# Changes to a minibinder against YbeY

The binder covered a largely nonpolar helical patch, bordered by loops and charged side chains, on the rRNA maturation RNase YbeY from Candidatus Roizmanbacteria. All structures and binding effects described here were computed, and none is an experimental finding.

Target sequence: MINIYGSSRYKINKKGLKKFAQSVLDRYQIGKIANVNIALVGKRKMIELASKYKDENVALPVLSFSYYQDKTTSDNTLGEVVICYPQAVILAAQREKRVDQMFNTLVEHGIQNLFTK

Starting binder, 92 residues: GPLDFLSEYLSPEELKEARSVFPNIARFALGFLAGEDDPEKRADLIQQGADIFGMFIEQLLSASTYAPITEKQKAEAVERAKQVMKDYLAAN

Predicted starting complex, target first:
């Protein structure tokens, strides 16, 4: 199951993104039992997360936090994919892609990264 | 043009990228403005579009090695770039 969090100021097609993210989980044959959270954040929050957890001092477009190694959770949440909304829009603009397509690409990469350290 | 002031800090290639990215961010923001009549919500959308472009310009200036730039000059250039986007979105 896909849950999307973030300020209502972050204009995206949430239904389309949820449907696409679910299709990614289904390709790994874990879509019925896995939960993934998608959090949309701004520049400042992403820099804070990247600095604290990845030793990077920049607003990365996407970060993934795997929970399957943390035995304190009681549900089947695989982890959290955090997307920097303004950075995603910039990246779409740089690559001449639709913003919806860029979010799909970033979510797919983020879910794939949940399986790496 | 309205981004010519960036030539003081950015190479011709970097300025060309800024000119390419500007309309792509503007088009994205205009897509939401076209459906919004509330002046306060329009102002918020305009400011968000400007902030996104400003973030890109800050990243471009921070990565550039073309010309020396102080932190104060960078902040002023970013604010000026944001104002260019605000004026564009308000006029369209």
């Amino acid at each position: 199951m896909i849950n999307i969090y973030g300020s209502s100021r972050y204009k995206i097609n949430k239904k389309g993104l949820k449907k696409f993210a679910q299709s990614v989980l289904d390709r790994y044959q874990i879509g019925k039992i896995a939960n993934v959270n998608i959090a949309l954040v701004g520049k400042r929050k992403m820099i804070e997360l990247a600095s604290k957890y990845k030793d990077e001092n920049v607003a990365l477009p996407v970060l993934s936090f795997s929970y399957y190694q943390d035995k304190t959770t009681s549900d089947n949440t695989l982890g959290e994919v955090v997307i920097c909304y303004p950075q995603a829009v910039i990246l779409a603009a740089q690559r001449e892609k639709r913003v919806d397509q860029m979010f799909n690409t970033l979510v797919e990469h983020g879910i794939q990264n949940l399986f790496t350290k | 043009g309205p981004l010519d002031f960036l030539s003081e800090y950015l190479s011709p290639e970097e300025l060309k990228e800024a000119r390419s990215v500007f309309p792509n961010i503007a088009r994205f923001a205009l897509g939401f403005l076209a459906g919004e009549d509330d002046p306060e919500k329009r102002a918020d959308l305009i400011q968000q579009g400007a902030d996104i472009f400003g973030m890109f310009i800050e990243q471009l200036l921070s990565a550039s090695t073309y010309a020396p730039i102080t932190e104060k000059q960078k902040a002023e250039a970013v604010e000026r770039a944001k104002q260019v986007m605000k004026d564009y979105l308000a006029a369209n």

The binder's second and third helices formed the interface. Its Phe28, Ile52, Met55 and Phe56 covered the target's helical stretch from Tyr85 to Gln94, with polar contacts around them. Each candidate was made from, and compared with, the incumbent, the best design so far.

## Candidate 1: I25E

I25E was predicted to bind far worse. The binder's Ile25, in helix 2, had only grazed target Ile90 and Ala93, yet the glutamate variant had no reliable placement. A charge beside these nonpolar residues was probably costly.

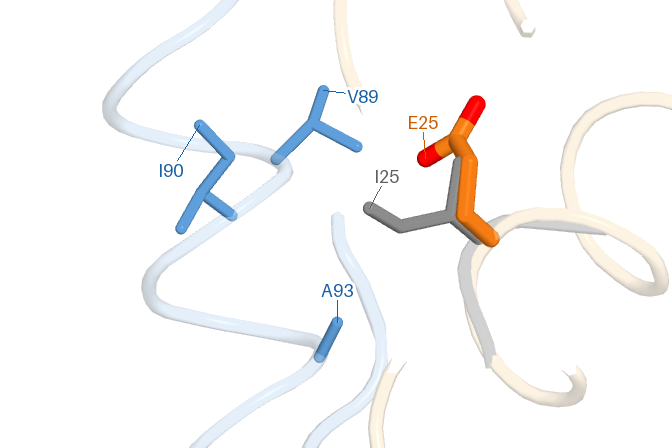
I25E overlaid on the earlier pose near target Val89, Ile90 and Ala93, with the old side chain gray, the new one orange and target residues blue. Throughout, dashed lines are the polar contacts of just the one model drawn; a bond that most other predictions lack is treated as absent in the text.

## Candidate 2: M55Q

With M55Q, predicted binding improved. In helix 3, glutamine kept methionine's contacts with target Lys43, Pro86 and Ile90 and formed a hydrogen bond to Gln87. A similarly long side chain with a polar tip seemed to suit this mixed surface. The candidate became the incumbent.

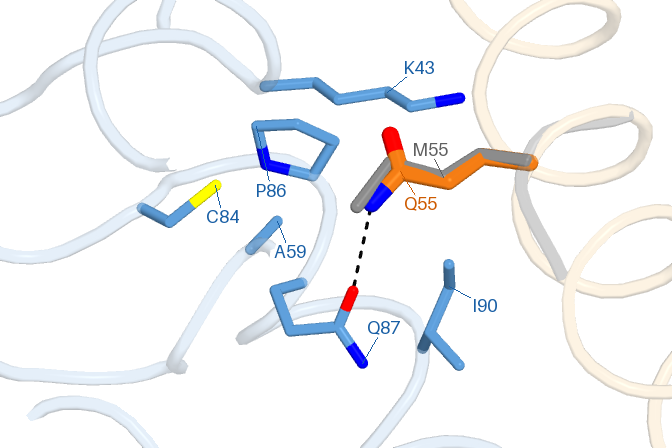
M55Q with target Lys43, Pro86, Gln87 and Ile90.

## Candidate 3: F56Y

F56Y made predicted binding much worse. The helix 3 ring still lay against target Ile90 and Gln94, but the binder shifted. Its Glu17 lost a hydrogen bond to target Gln94, and its Gln55 lost both the bond to Gln87 and contact with Ile90. In this background, accommodating the hydroxyl apparently disturbed other contacts.

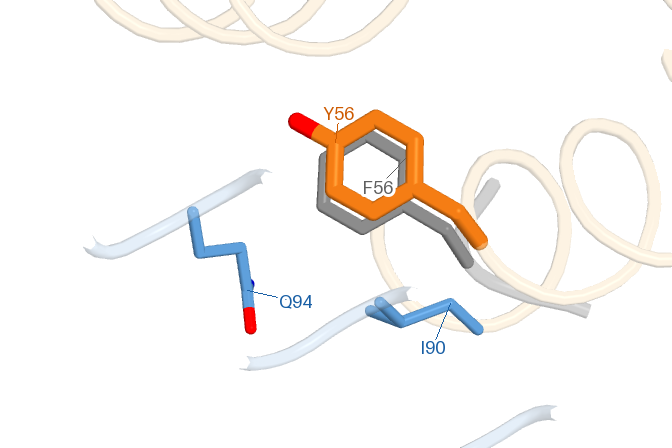
F56Y with target Ile90 and Gln94.

## Candidate 4: F28Y

F28Y was also predicted to bind far worse. The binder's Phe28, in helix 2, had nestled against target Tyr85, Val89 and Val99. The variant could not be placed reliably, and the contacts did not explain why a hydroxyl cost so much.

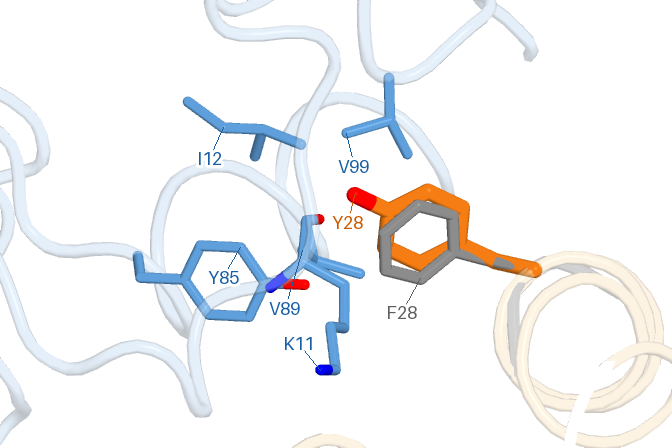
F28Y overlaid on the earlier pose near target Lys11, Tyr85, Val89 and Val99.

## Candidate 5: F32N

Predicted binding fell sharply with F32N. The helix 2 phenylalanine had rested against target Lys11, and with asparagine no dependable complex emerged. This incumbent may have relied on the ring covering the lysine's hydrocarbon stem.

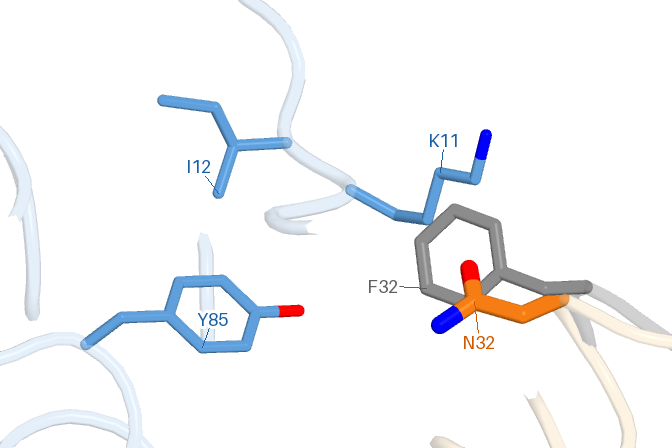
F32N overlaid on the earlier pose near target Lys11, Ile12 and Tyr85.

## Candidate 6: F28M and Q48M

F28M with Q48M was predicted to bind worse. The binder's Met28 reached target Val89 and Val99 but no longer Tyr85. In helix 3, Met48 gave up glutamine's hydrogen bond to the target's Arg9 backbone and only brushed Arg9 and Tyr85. Either loss could have contributed.

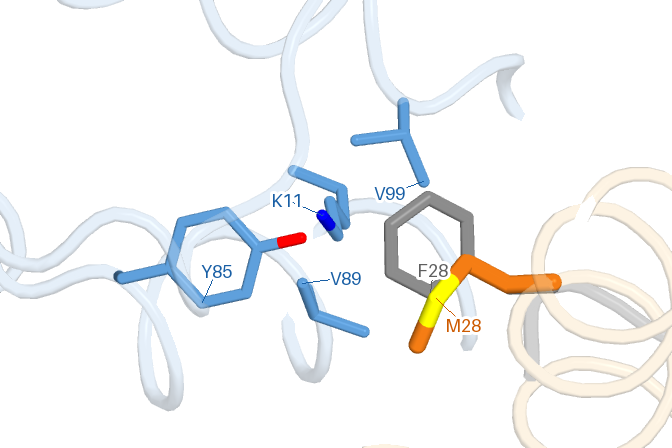
F28M with target Tyr85, Val89 and Val99.

## Candidate 7: V21E

V21E gave much worse predicted binding. The binder's Val21, in helix 2, had fitted against target Ala93 and Gln94, while the glutamate variant had no clear binding position. A longer, charged side chain probably suited this close approach poorly.

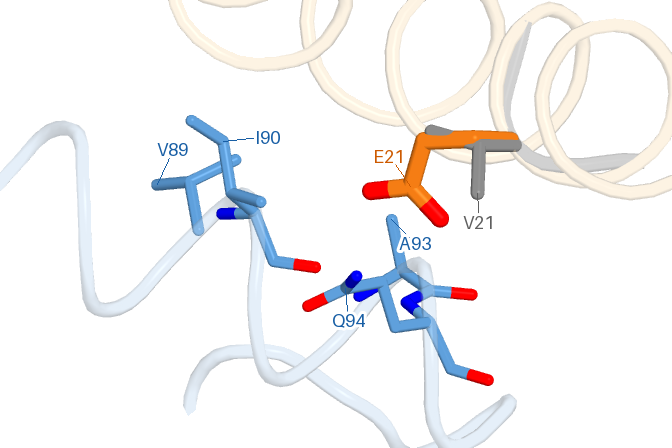
V21E overlaid on the earlier pose near target Ala93 and Gln94.

## Candidate 8: V21L, Q48Y, I52V and F56I

Together, V21L, Q48Y, I52V and F56I were predicted to bind far worse, with no reliable placement. The set enlarged the binder's side chains facing target Ala93 and Arg9 and shrank those covering Pro86, Val89 and Ile90. Shape mismatch was plausible, but no single change could be blamed.

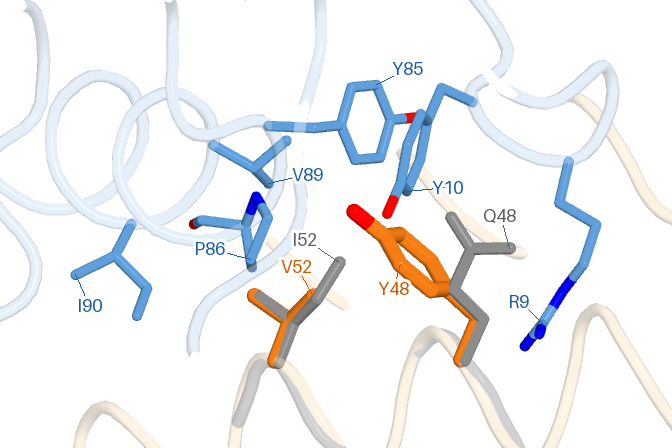
Q48Y and I52V overlaid on the earlier pose near target Arg9, Tyr85, Pro86, Val89 and Ile90.

## Candidate 9: I52L and Q59I

I52L and Q59I greatly worsened predicted binding, and the placement became uncertain. In helix 3, leucine altered the branching of a side chain seated against target Pro86, Val89 and Ile90. Isoleucine could not supply the hydrogen bond from the binder's Gln59 to target Gln87. Their effects were not separated.

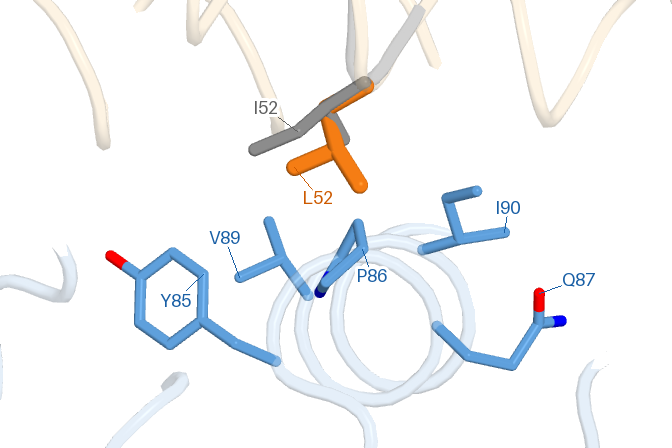
I52L overlaid on the earlier pose near target Pro86, Val89 and Ile90.

## Candidate 10: F28Q and F32D

The pair F28Q and F32D was predicted to bind far worse. The binder adopted a different pose, with its Gln28 touching target Arg98 and hydrogen bonding to the Val99 backbone, and its Asp32 forming a salt bridge with Arg98. These contacts apparently could not replace the aromatic coverage of target Tyr85, Val89, Val99 and Lys11.

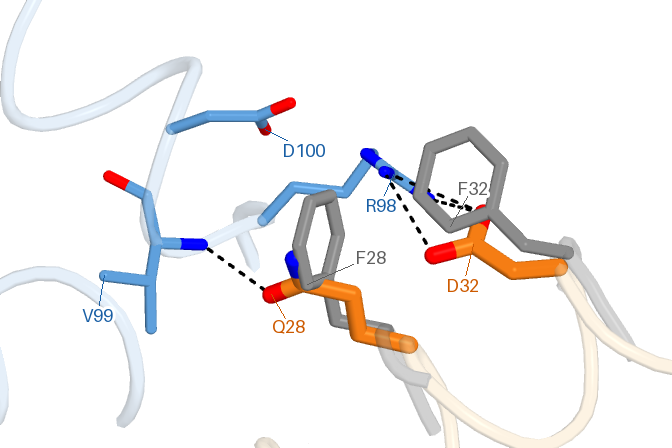
F28Q and F32D near target Arg98 and Val99, with the old binder overlaid on the new pose.

## Candidate 11: V21Y, I25A, Q48Y and Q55H

Combining V21Y, I25A, Q48Y and Q55H left predicted binding far worse and the placement unresolved. Beside target Ala93, one binder side chain grew and another shrank. Rings also replaced the glutamines bonded to target Arg9 and Gln87. Any of these might have spoiled the fit.

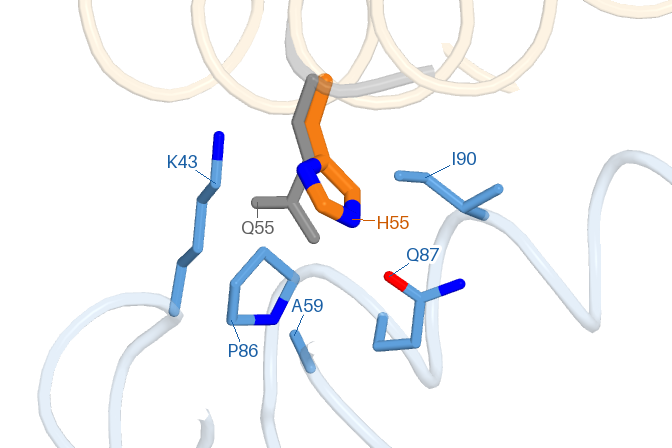
Q55H overlaid on the earlier pose near target Lys43, Pro86, Gln87 and Ile90.

## Candidate 12: E17F and V21H

E17F with V21H was predicted to bind much worse, again without a dependable complex. Phenylalanine could not make the helix 2 glutamate's hydrogen bond to target Gln94, and histidine may have crowded Ala93 and Gln94.

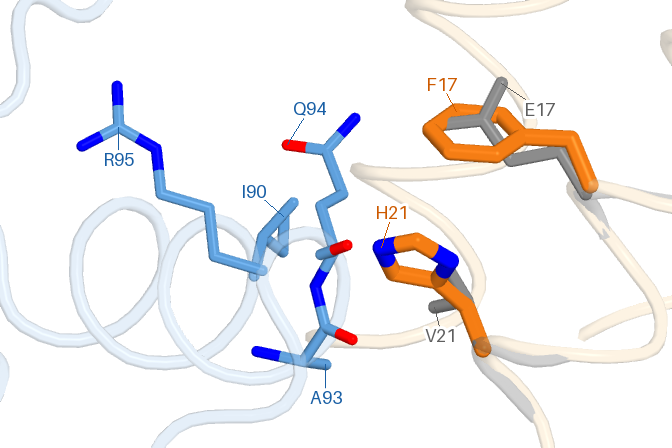
E17F and V21H overlaid on the earlier pose near target Ala93 and Gln94.

## Candidate 13: F28Y, Q55M, F56Y and L60K

The combination of F28Y, Q55M, F56Y and L60K was predicted to bind better. The binder's Tyr28 kept the ring contacts with target Tyr85, Val89 and Val99 and added hydrogen bonds to Tyr85 and the Lys11 backbone. Restored Met55 traded the Gln87 hydrogen bond for packing, and Tyr56 lay against target Ile90 and Gln94. Position 60, in helix 3, made no consistent target contact before or after.

Each tyrosine had fared badly on its own in the Gln55 background, so their effects seemed to depend on the surrounding sequence. No one change could take the credit, and all four were carried forward.

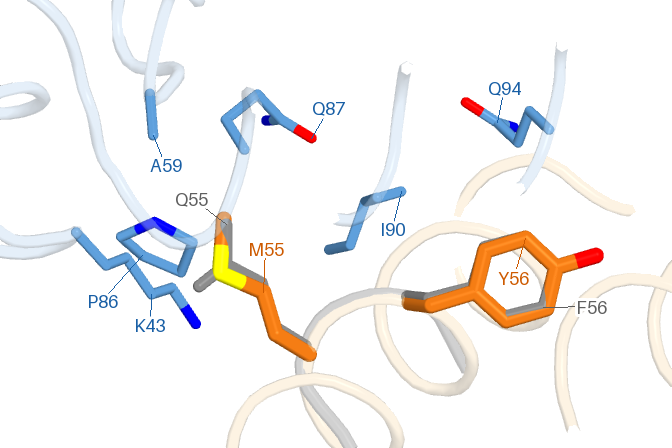
Q55M and F56Y with target Lys43, Pro86, Gln87, Ile90 and Gln94.

## Candidate 14: F32N and Q48M

F32N with Q48M improved predicted binding further. The binder's Asn32 still touched target Lys11. Met48 exchanged the backbone hydrogen bond for packing against target Arg9, Tyr10 and Tyr85, a fuller fit than in candidate 6. Both changes had appeared in poorer candidates, and Tyr28 may now have held this region in place, though that was not isolated. This became the incumbent.

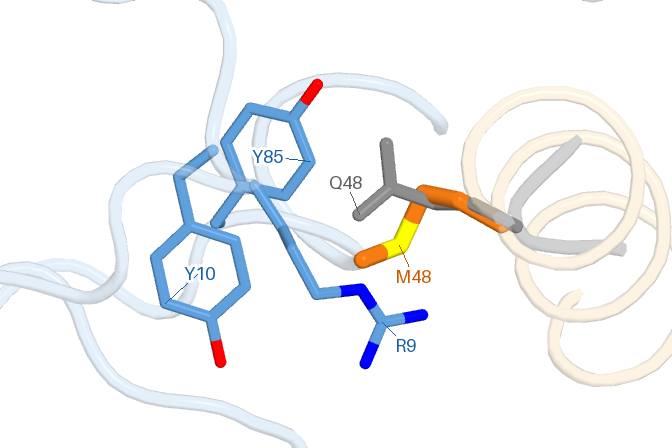
Q48M with target Arg9, Tyr10 and Tyr85.

## Candidate 15: E17D, Y28F, I52F and Q59A

E17D, Y28F, I52F and Q59A together were predicted to bind far worse. The binder's shorter Asp17 and Ala59 lost the hydrogen bonds to target Gln94 and Gln87, and Phe28 lacked the hydroxyl that bonded to Lys11 and Tyr85. Phe52 reached target Tyr85 but left Ile90, while Met48 lost Tyr85. The damage may have been cumulative.

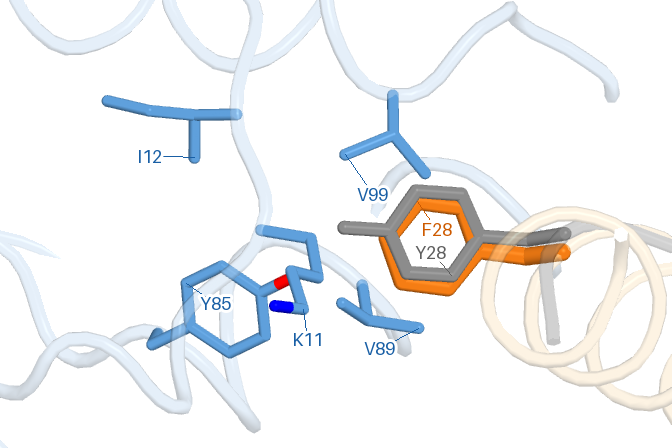
Y28F with target Lys11, Tyr85, Val89 and Val99.

## Candidate 16: D44E, I52L, M55G and Y56H

Predicted binding was far worse with D44E, I52L, M55G and Y56H, and no reliable placement was found. The binder's Asp44 had only skimmed target Arg9, but the other helix 3 changes reshaped or removed side chains covering Ile90. Glycine may also have destabilized the helix.

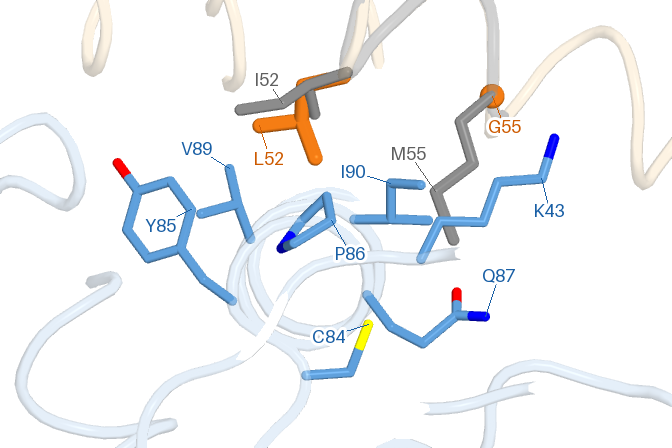
I52L and M55G overlaid on the earlier pose near target Lys43, Pro86, Val89 and Ile90.

## Candidate 17: L45R

L45R left predicted binding about the same. In helix 3, arginine replaced leucine's packing against target Lys11 with a nearby like charge. Meanwhile, the binder's Asp44 gained packing and a salt bridge with target Arg9, perhaps offsetting the repulsion. The incumbent stayed.

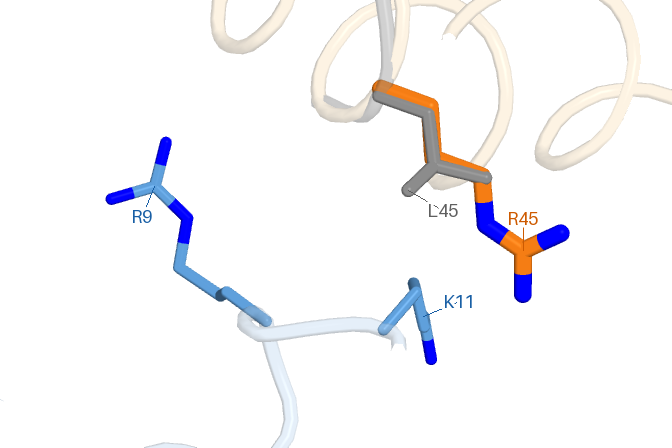
L45R with target Arg9 and Lys11.

## Candidate 18: E17I, N24Q, L45Y and E58P

The set E17I, N24Q, L45Y and E58P was predicted to bind much worse. The binder's Ile17 lost the hydrogen bond to target Gln94, and Gln24, in helix 2, touched Ala93 without asparagine's backbone bond. Tyr45 still met target Lys11. Pro58 lost a by now marginal contact with Lys43 and may have distorted helix 3. Also gone were the binder's Val21 contact with Ala93, Tyr28 bond to Lys11 and Met48 contact with Tyr85.

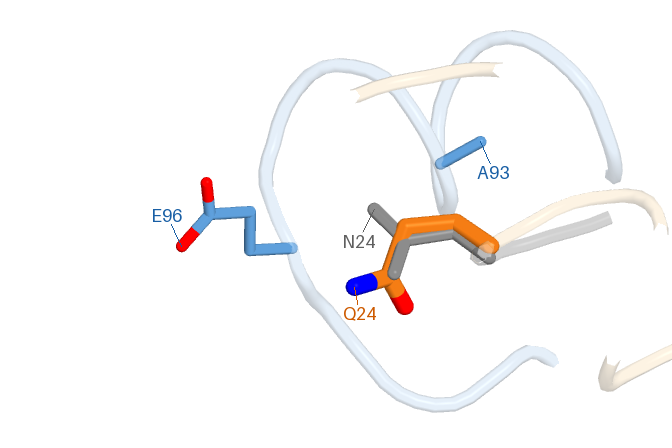
N24Q with target Ala93 and Glu96.

## The final design

Candidate 14 was the best overall, predicted to bind far better than the start, with a confidently modelled interface. It carried F28Y, F32N, Q48M, F56Y and L60K, and position 55 had returned to methionine.

Final sequence: GPLDFLSEYLSPEELKEARSVFPNIARYALGNLAGEDDPEKRADLIQMGADIFGMYIEQKLSASTYAPITEKQKAEAVERAKQVMKDYLAAN

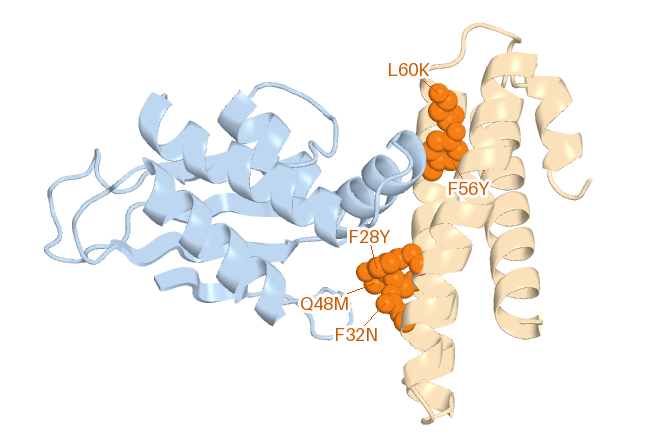
The final complex, with the target pale blue, the binder pale orange and side chains that differ from the start as orange spheres.

## What this target wants from a binder

The predictions favored nonpolar coverage of target Pro86, Val89 and Ile90 by the binder's Ile52, Met55 and an aromatic ring at 56, although glutamine at 55 also worked in one background. Near target Tyr85, they favored an aromatic residue at 28, ultimately a hydrogen-bonding tyrosine, with Met48 alongside. Tyr28, Asn32 and Tyr56 were favored only in combination with other changes.

Target Ala93 suited the binder's compact, nonpolar Val21 and Ile25. Around the rim, the preferred design had hydrogen bonds from binder Glu17 to target Gln94, Ser20 to Glu96, Asn24 to the Ala93 backbone and Gln59 to Gln87. Position 45 tolerated leucine or arginine.

The predictions argued against glutamate at 21 or 25 and against removing both rings at 28 and 32. Larger residues at 21, replacements for Ile52, and glycine or proline in helix 3 also accompanied much worse predicted binding, though always alongside other changes.